Student: The target is a BON domain protein from Gemmataceae: MSLPELVTQRVADRTSRRVQNLEVEIATGGDRVVLRGRASSYHVKQLAQQGAREALPHARLENAIVVE

The starting antibody Fv, numbered sequentially along its heavy (H:) and light (L:) chains, is: VH: EVQLVESGPALVKPTQTLTLTCSFSGFSLSTGLAIVSWIRQPPGKALEWLALILIFDGRDYITYSSSLKTRLTISKDTSKSQVVLTMTNMDPVDTATYYCARGQFPPGGVNIIIALWGRGTLVTVSS VL: QPVLTQPPSASGTPGQRVTISCSGSSSNIEKFGISWYQQVPGTAPKLLIYGNNKRPSGVPDRFSGSKSATSASLAISGLQSEDEADYYCAANVDVVHLIYVFGGGTKLTVL

The predicted pose of the binder on its target:
Amino acid sequence: MSLPELVTQRVADRTSRRVQNLEVEIATGGDRVVLRGRASSYHVKQLAQQGAREALPHARLENAIVVE
Amino acid sequence: EVQLVESGPALVKPTQTLTLTCSFSGFSLSTGLAIVSWIRQPPGKALEWLALILIFDGRDYITYSSSLKTRLTISKDTSKSQVVLTMTNMDPVDTATYYCARGQFPPGGVNIIIALWGRGTLVTVSS
Amino acid sequence: QPVLTQPPSASGTPGQRVTISCSGSSSNIEKFGISWYQQVPGTAPKLLIYGNNKRPSGVPDRFSGSKSATSASLAISGLQSEDEADYYCAANVDVVHLIYVFGGGTKLTVL
């Protein structure tokens, strides 16, 4: 089990699995965490960010989820 | 106030299994994220990282030092605020002070730091 | 072999500035967040520096850290007798799988 898997699981739970192709990437050096995937609304994108913040309250988050 | 205290036997015979308990207060294994690590230090020698458990949302994320992986098991007891380390097939070279410590993700990153250490417990392995 | 290499000893006189180095043996440490730990003899280690150069609350500002592409350094300015201790650098060398490593330690003597 890995740190990206920890964040992925929380985001999936928070969004009720509504982010398609959800991926979590830790940037080189561990200074940033990137969320990727597809969401049907900005509300789902915001829930994803909230889930990631709950797992990593102090990390720098980049929310790269695309709203379609 | 966060505190961690190690407990276990002071003396272990070669080939026996060592069981150490880390009892802690001031943070919870059942809410939020918790990180506990085990480190040892042979007398007069360097610190050696052994294992880490990250507990989040009812799940355990465990990793071990590669050189000792086959001998180590870490587990938790959430209701008792305890983390337990077992180490099999003890040998006199395993004589060391064993520490448990609280890990944290620091502000601005995900590089874990070992933020607060227990006082340590000396384990002597001798026949 | 250790991933993080430190000189086994260092020394200085009160009031001087001393530095303790930490270098990677098999990979560029540029990508690691380096921490430093102080261990006064007979006591548990305590966190001194994290994130290469950040001090937790309660650590005097005469302790500072820096990092280059190939090494990290702990600097102690205005050296005091109570700074006599062992100093360890450390890193989360695999952020994804949460692998941690300590350097070999440096014994600092205050003359």

Tutor: All structures and binding changes here are computed, not measured in the lab.

Student: Do Y to N at position H:61 and H to T at position L:97 improve recognition of the target?

Tutor: No, predicted recognition worsens sharply. H:Y61 in CDR-H2 lies against target M1 and L6 and hydrogen-bonds to Q9, while L:H97 only grazes target S2. The mutant has no reliable pose. Losing the aromatic ring may matter, but the mutations are not separated.

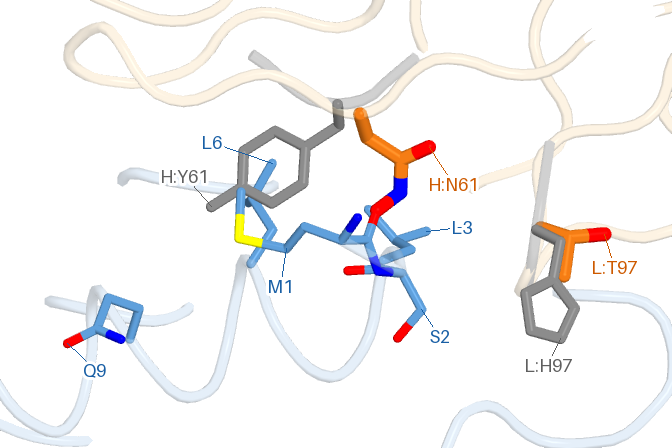
H:Y61N and L:H97T near target M1, S2, L6 and Q9, with old side chains gray, new ones orange and target residues blue. Dashes in these pictures mark polar contacts in a single prediction; the text counts only contacts that most of the models share.

Student: Could G to Y at position L:33 and V to S at position L:96 boost binding?

Tutor: Yes, predicted binding rises, and this mutant becomes the current lead. Where glycine made no stable contact, L:Y33 in CDR-L1 reaches target loop residues G29 and D31, hydrogen-bonding to D31. L:S96 keeps valine's backbone bond to target L3 and its contact with P4. The tyrosine is the likelier contributor, though neither mutation is tested alone.

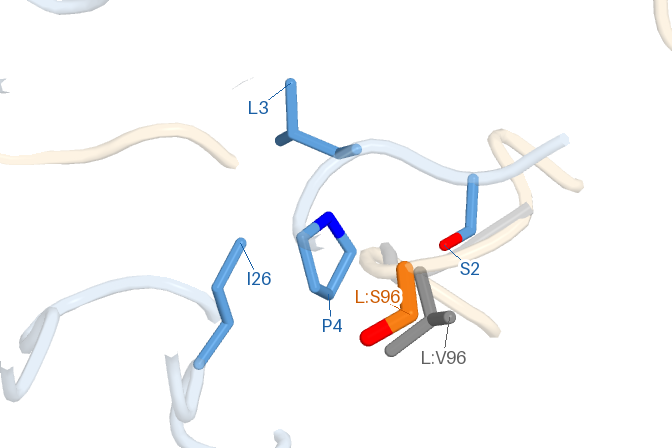
L:V96S beside target S2, L3, P4 and I26.

Student: Do F to L at position H:56 and V to P at position H:110 undermine what the current lead does well?

Tutor: Yes, they are predicted to undermine it. H:F56 spans target helix residues L6, R10, E54 and A55; leucine reaches only A55. H:V110 in CDR-H3 nestles against target L3, I26, G30 and L56. Proline keeps only the last two and, lacking an amide hydrogen, loses the backbone bond to G30. Either loss could be responsible.

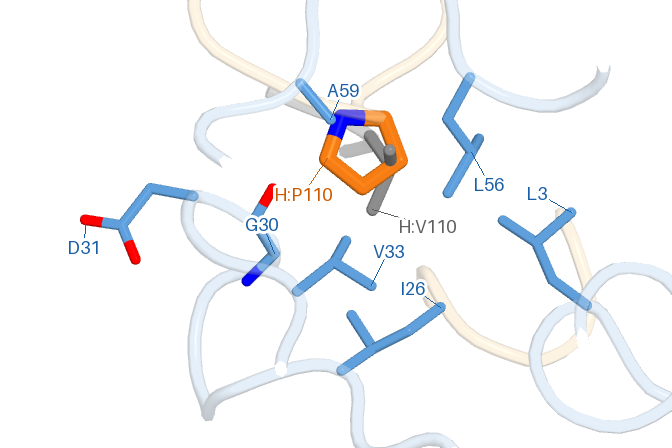
H:V110P among target L3, I26, G30 and L56.

Student: Say what K to N at position L:31 and L to D at position L:98 do to the interaction.

Tutor: They loosen it greatly in the prediction. L:K31 rests on target T28, and L:L98 skims target L3. No dependable pose emerges for the mutant, so any reason is a guess, but a carboxylate may be unwelcome beside that target leucine.

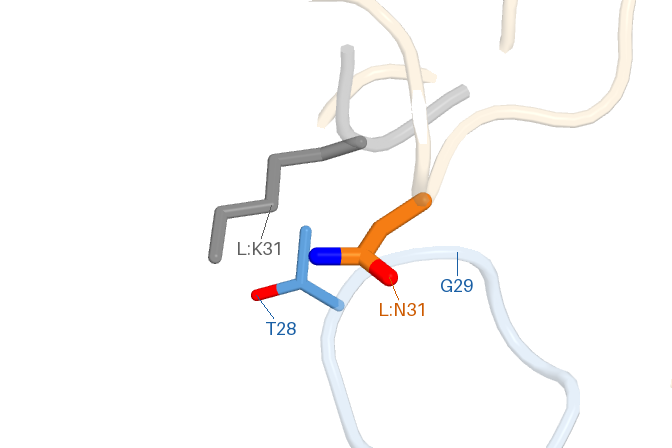
L:K31N next to target T28 and G29.

Student: Do L to H at position H:54 and G to M at position H:108 confer better recognition?

Tutor: No, modelled recognition is far worse. H:H54 settles against target L6, which leucine only brushes. H:M108 keeps glycine's backbone bond to target H58 and adds contact with R60, while H:Y61 loses its bond to target Q9. The contacts hardly explain so large a drop; perhaps the loop needs glycine's flexibility, or histidine is too polar here.

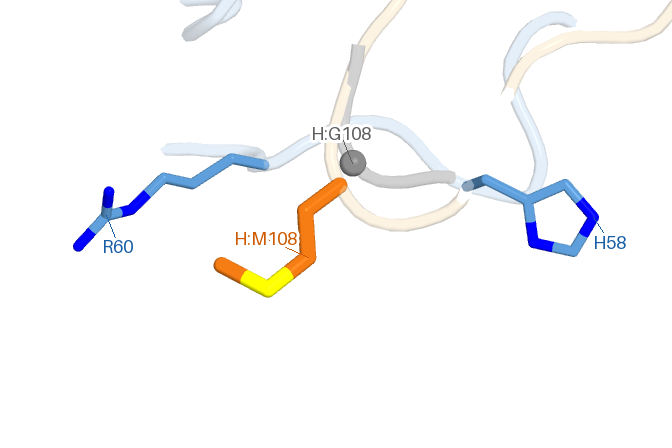
H:G108M near target H58 and R60.

Student: Could G to N at position H:109 and N to S at position H:111 strengthen binding?

Tutor: Yes, binding is predicted to strengthen, and both mutations join the current lead. H:N109 sits against target G30 and D31, which glycine scarcely reaches. At H:111, both residues only graze target G29 and G30. A closer fit between the two loops is plausible, but the credit cannot be divided.

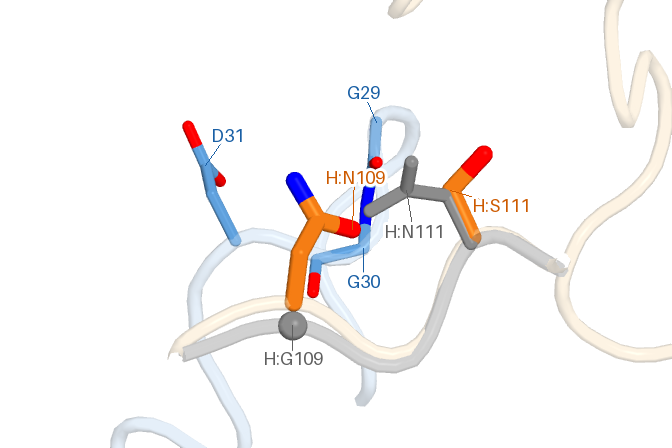
H:G109N and H:N111S by target G29, G30 and D31.

Student: Does Y to E at position H:61 undercut the current lead?

Tutor: Yes, predicted binding falls. Tyrosine covers target M1 and L6, whereas glutamate touches M1 and S2 and leaves L6. H:R59 gains a salt bridge to target D13, but that apparently cannot offset placing a charge on a hydrophobic patch.

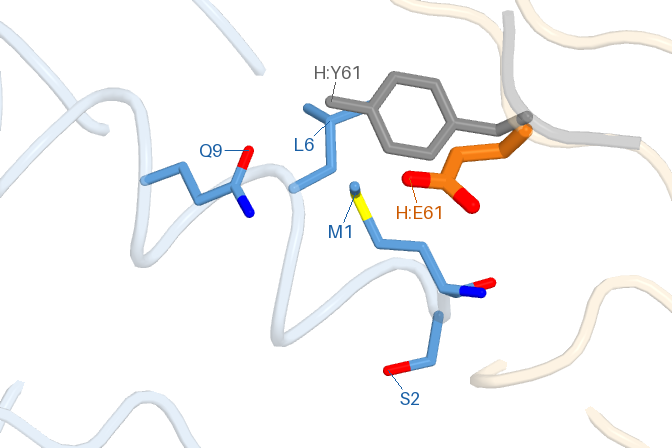
H:Y61E with target M1, S2, L6 and Q9.

Student: What do V to N at position L:95 and S to T at position L:96 do to the interaction?

Tutor: The modelled interaction loosens drastically. In CDR-L3, L:V95 leans on target G30, and L:S96 holds target L3 and P4; the mutant yields no trustworthy pose. Since L:96 accommodates valine, which is shaped like threonine, suspicion falls more on the polar replacement at L:95.

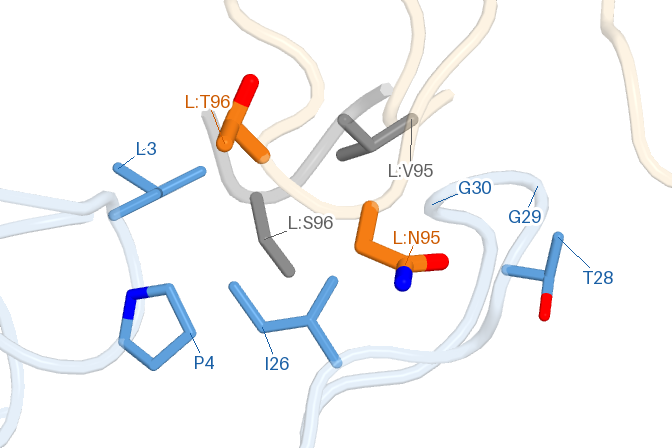
L:V95N and L:S96T, overlaid on the earlier design's pose, near target L3, P4, I26 and G30.

Student: Do R to P at position H:59 and V to S at position L:95 improve recognition?

Tutor: No, predicted recognition is much poorer. H:R59 lies along target Q9 and hydrogen-bonds to it, which proline's side chain cannot do, and serine removes the nonpolar group facing target G30. With no convincing pose for the mutant, both remain suspects.

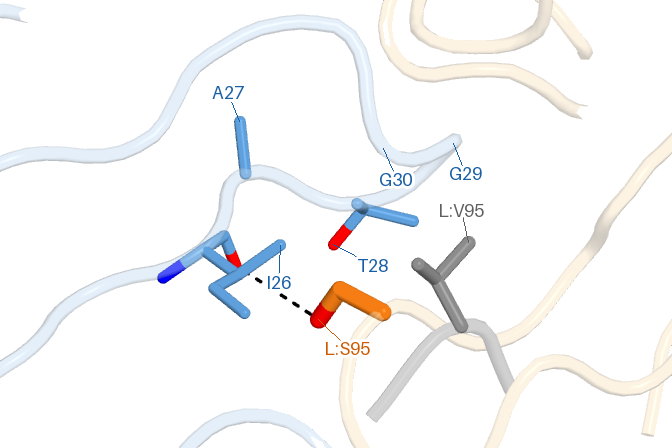
L:V95S beside target I26, T28, G29 and G30.

Student: Could R to D at position H:59 and N to G at position H:109 boost binding?

Tutor: No, predicted binding drops steeply. H:D59 loses arginine's hold on target Q9 and finds no stable partner, perhaps being too short and repelled by target D13. H:G109 gives up the snug contact with target G30 and D31. H:F56 and H:V110 also slip off target L6 and L3, respectively.

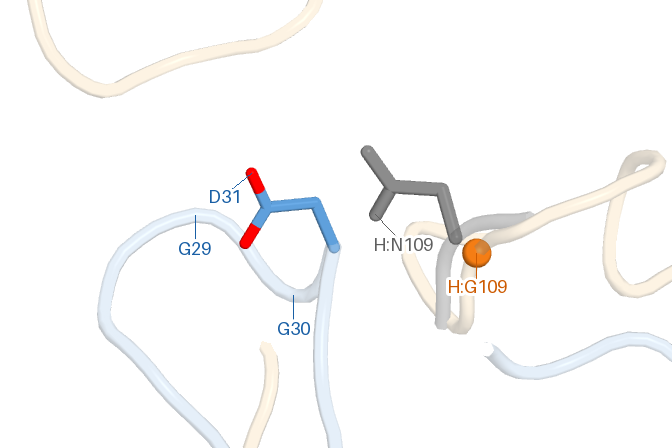
H:N109G near target G29, G30 and D31.

Student: Does S to H at position H:111 undermine the current lead?

Tutor: Yes, severely, according to the prediction. Serine just brushes target G29 and G30, while histidine bonds to the G29 backbone and presses on G30. However, H:N109 loses target G30 and D31, and H:V110 loses target V33. The bulkier ring seems to displace its neighbours, costing more than it gains.

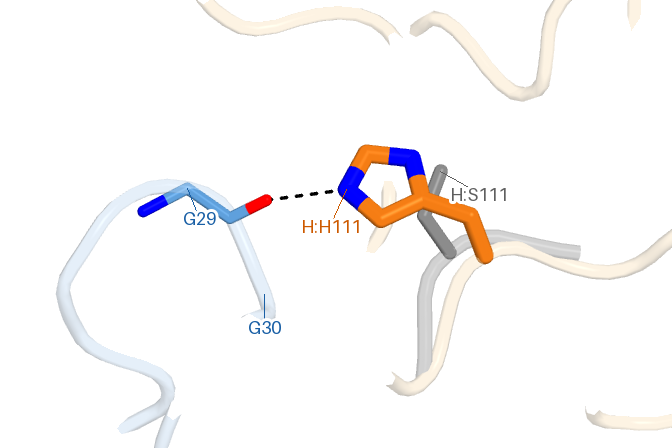
H:S111H against target G29 and G30.

Student: Say what G to E at position H:32 does to the interaction.

Tutor: Nothing notable; the predicted interaction holds. Neither residue at this CDR-H1 position makes lasting contact with the target, so the new charge probably goes unfelt. The current lead keeps glycine.

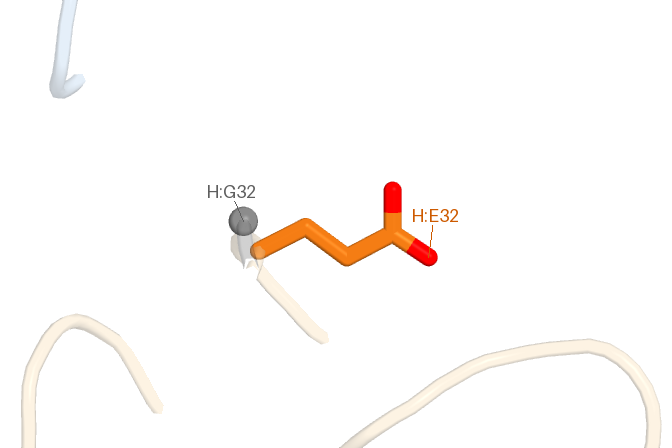
H:G32E, with no target residue close enough to draw.

Student: Does D to N at position H:57 confer improved recognition?

Tutor: No, computed recognition is essentially unaffected, so aspartate stays. H:D57 forms a salt bridge with target R10 but also sits near the like charge of D13. Neutral asparagine only grazes R10. Lost attraction and relieved repulsion may cancel.

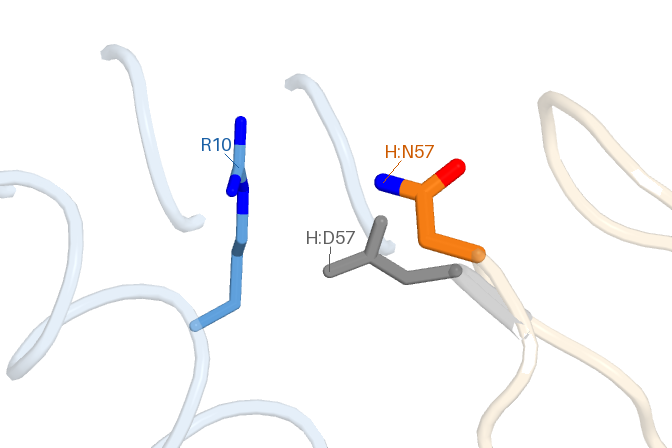
H:D57N beside target R10.

Student: Could Y to H at position H:61 and F to W at position H:105 enhance binding?

Tutor: No, they are expected to reduce it. H:H61 bonds to the backbone of target M1 and touches S2 but, like glutamate, abandons L6. H:W105 meets target L3 and L56 just as phenylalanine does. Elsewhere, H:N109 loses target D31 and L:V95 loses target G30. Either the polar histidine or the larger tryptophan could be the cause.

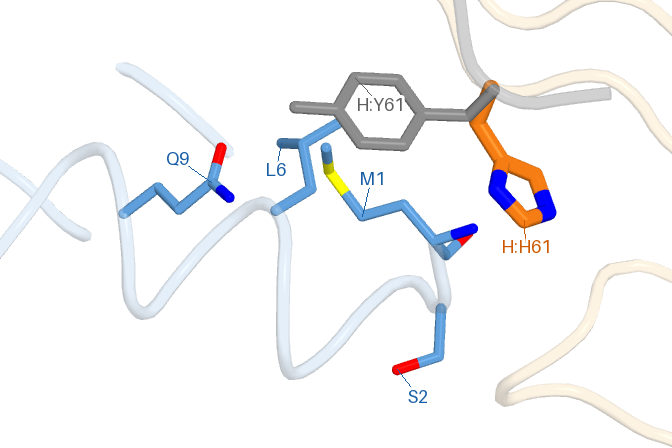
H:Y61H near target M1, S2, L6 and Q9.

Student: Does K to R at position L:31 undermine the current lead?

Tutor: No, it keeps pace in the prediction. Both long, positive side chains rest on target T28, so they appear interchangeable. Lysine is retained.

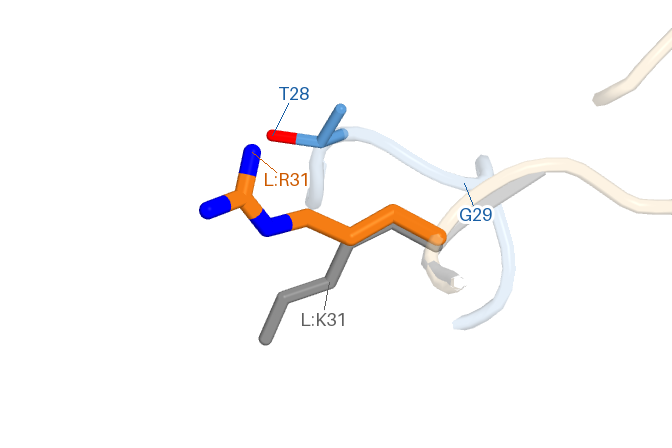
L:K31R by target T28 and G29.

Student: What do F to Y at position H:56 and S to N at position H:111 do to the interaction?

Tutor: They loosen the predicted interaction considerably. H:Y56 keeps target R10, E54 and A55 and bonds to the E54 backbone, but loses L6. H:N111 bonds to the backbone of target G29, while H:V110 loses target V33. The hydroxyl may draw the ring off L6, or asparagine may crowd a loop that now carries H:N109. Two new hydrogen bonds do not compensate.

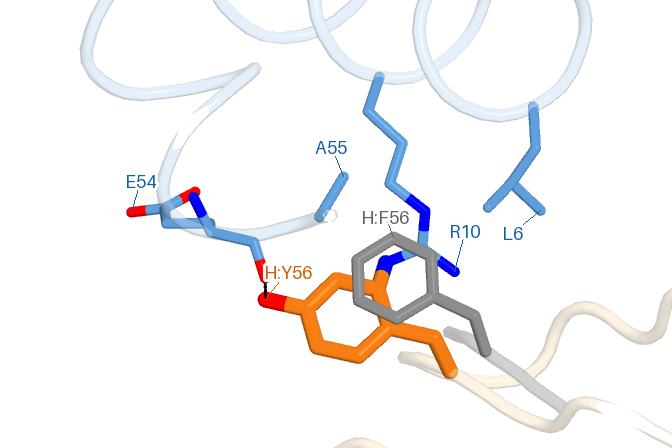
H:F56Y among target L6, R10, E54 and A55.

Student: Does Y to I at position H:61 improve recognition?

Tutor: Yes, predicted recognition improves, making this mutant the current lead. Isoleucine keeps tyrosine's contacts with target M1 and L6 and adds S2 and L3. H:R59 gains target M1 and a salt bridge to D13, though H:V110 loses target V33. That bridge also appears in weaker mutants, so the branched hydrocarbon's fit to this hydrophobic patch is the likelier explanation.

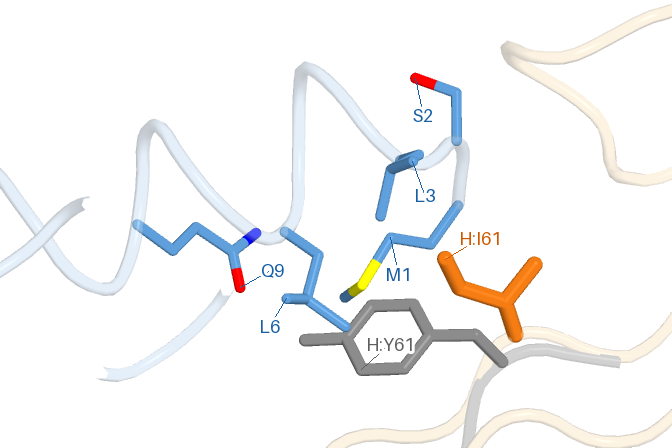
H:Y61I with target M1, S2, L3, L6 and Q9.

Student: Which design is best overall?

Tutor: That last mutant, which carries L:G33Y, L:V96S, H:G109N, H:N111S and H:Y61I. It has a confidently modelled interface and is predicted to bind far better than the starting design. Its sequence is: VH: EVQLVESGPALVKPTQTLTLTCSFSGFSLSTGLAIVSWIRQPPGKALEWLALILIFDGRDIITYSSSLKTRLTISKDTSKSQVVLTMTNMDPVDTATYYCARGQFPPGNVSIIIALWGRGTLVTVSS VL: QPVLTQPPSASGTPGQRVTISCSGSSSNIEKFYISWYQQVPGTAPKLLIYGNNKRPSGVPDRFSGSKSATSASLAISGLQSEDEADYYCAANVDVSHLIYVFGGGTKLTVL

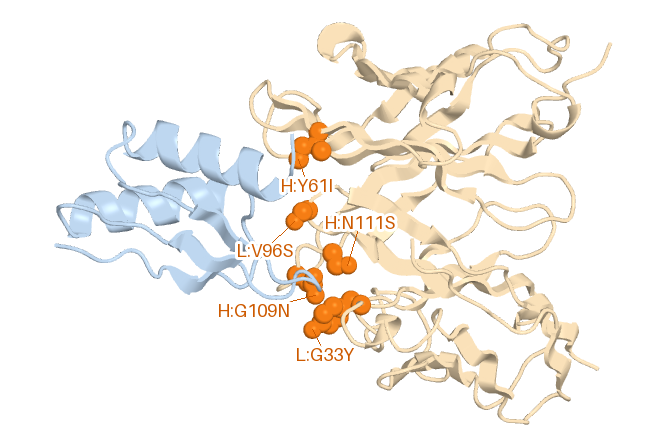
The whole final complex, with the target pale blue, the binder pale orange and side chains that differ from the start as orange spheres.

Student: What does this target want from a binder?

Tutor: The predictions favor nonpolar side chains over the target's M1, L3, L6, I26 and L56: isoleucine at H:61, phenylalanine at H:56 and H:105, and valine at H:110. Backbone hydrogen bonds join H:G108, H:V110 and L:S96 to target H58, G30 and L3, respectively. Around the target's T28 to D31 loop, they favor tyrosine at L:33, valine at L:95, asparagine at H:109, a small serine at H:111, and lysine or arginine at L:31. Arginine at H:59 suits target Q9 and D13, while the charge at H:57 appears dispensable.

They disfavor glutamate at H:61 and histidine's bulk at H:111. Less certainly, because these come only in pairs, they disfavor other small polar residues at H:61, polar ones at L:95, proline at H:110, and replacing H:F56, H:R59 or H:G108. Above all, they argue against gaining a hydrogen bond at the expense of the surrounding packing.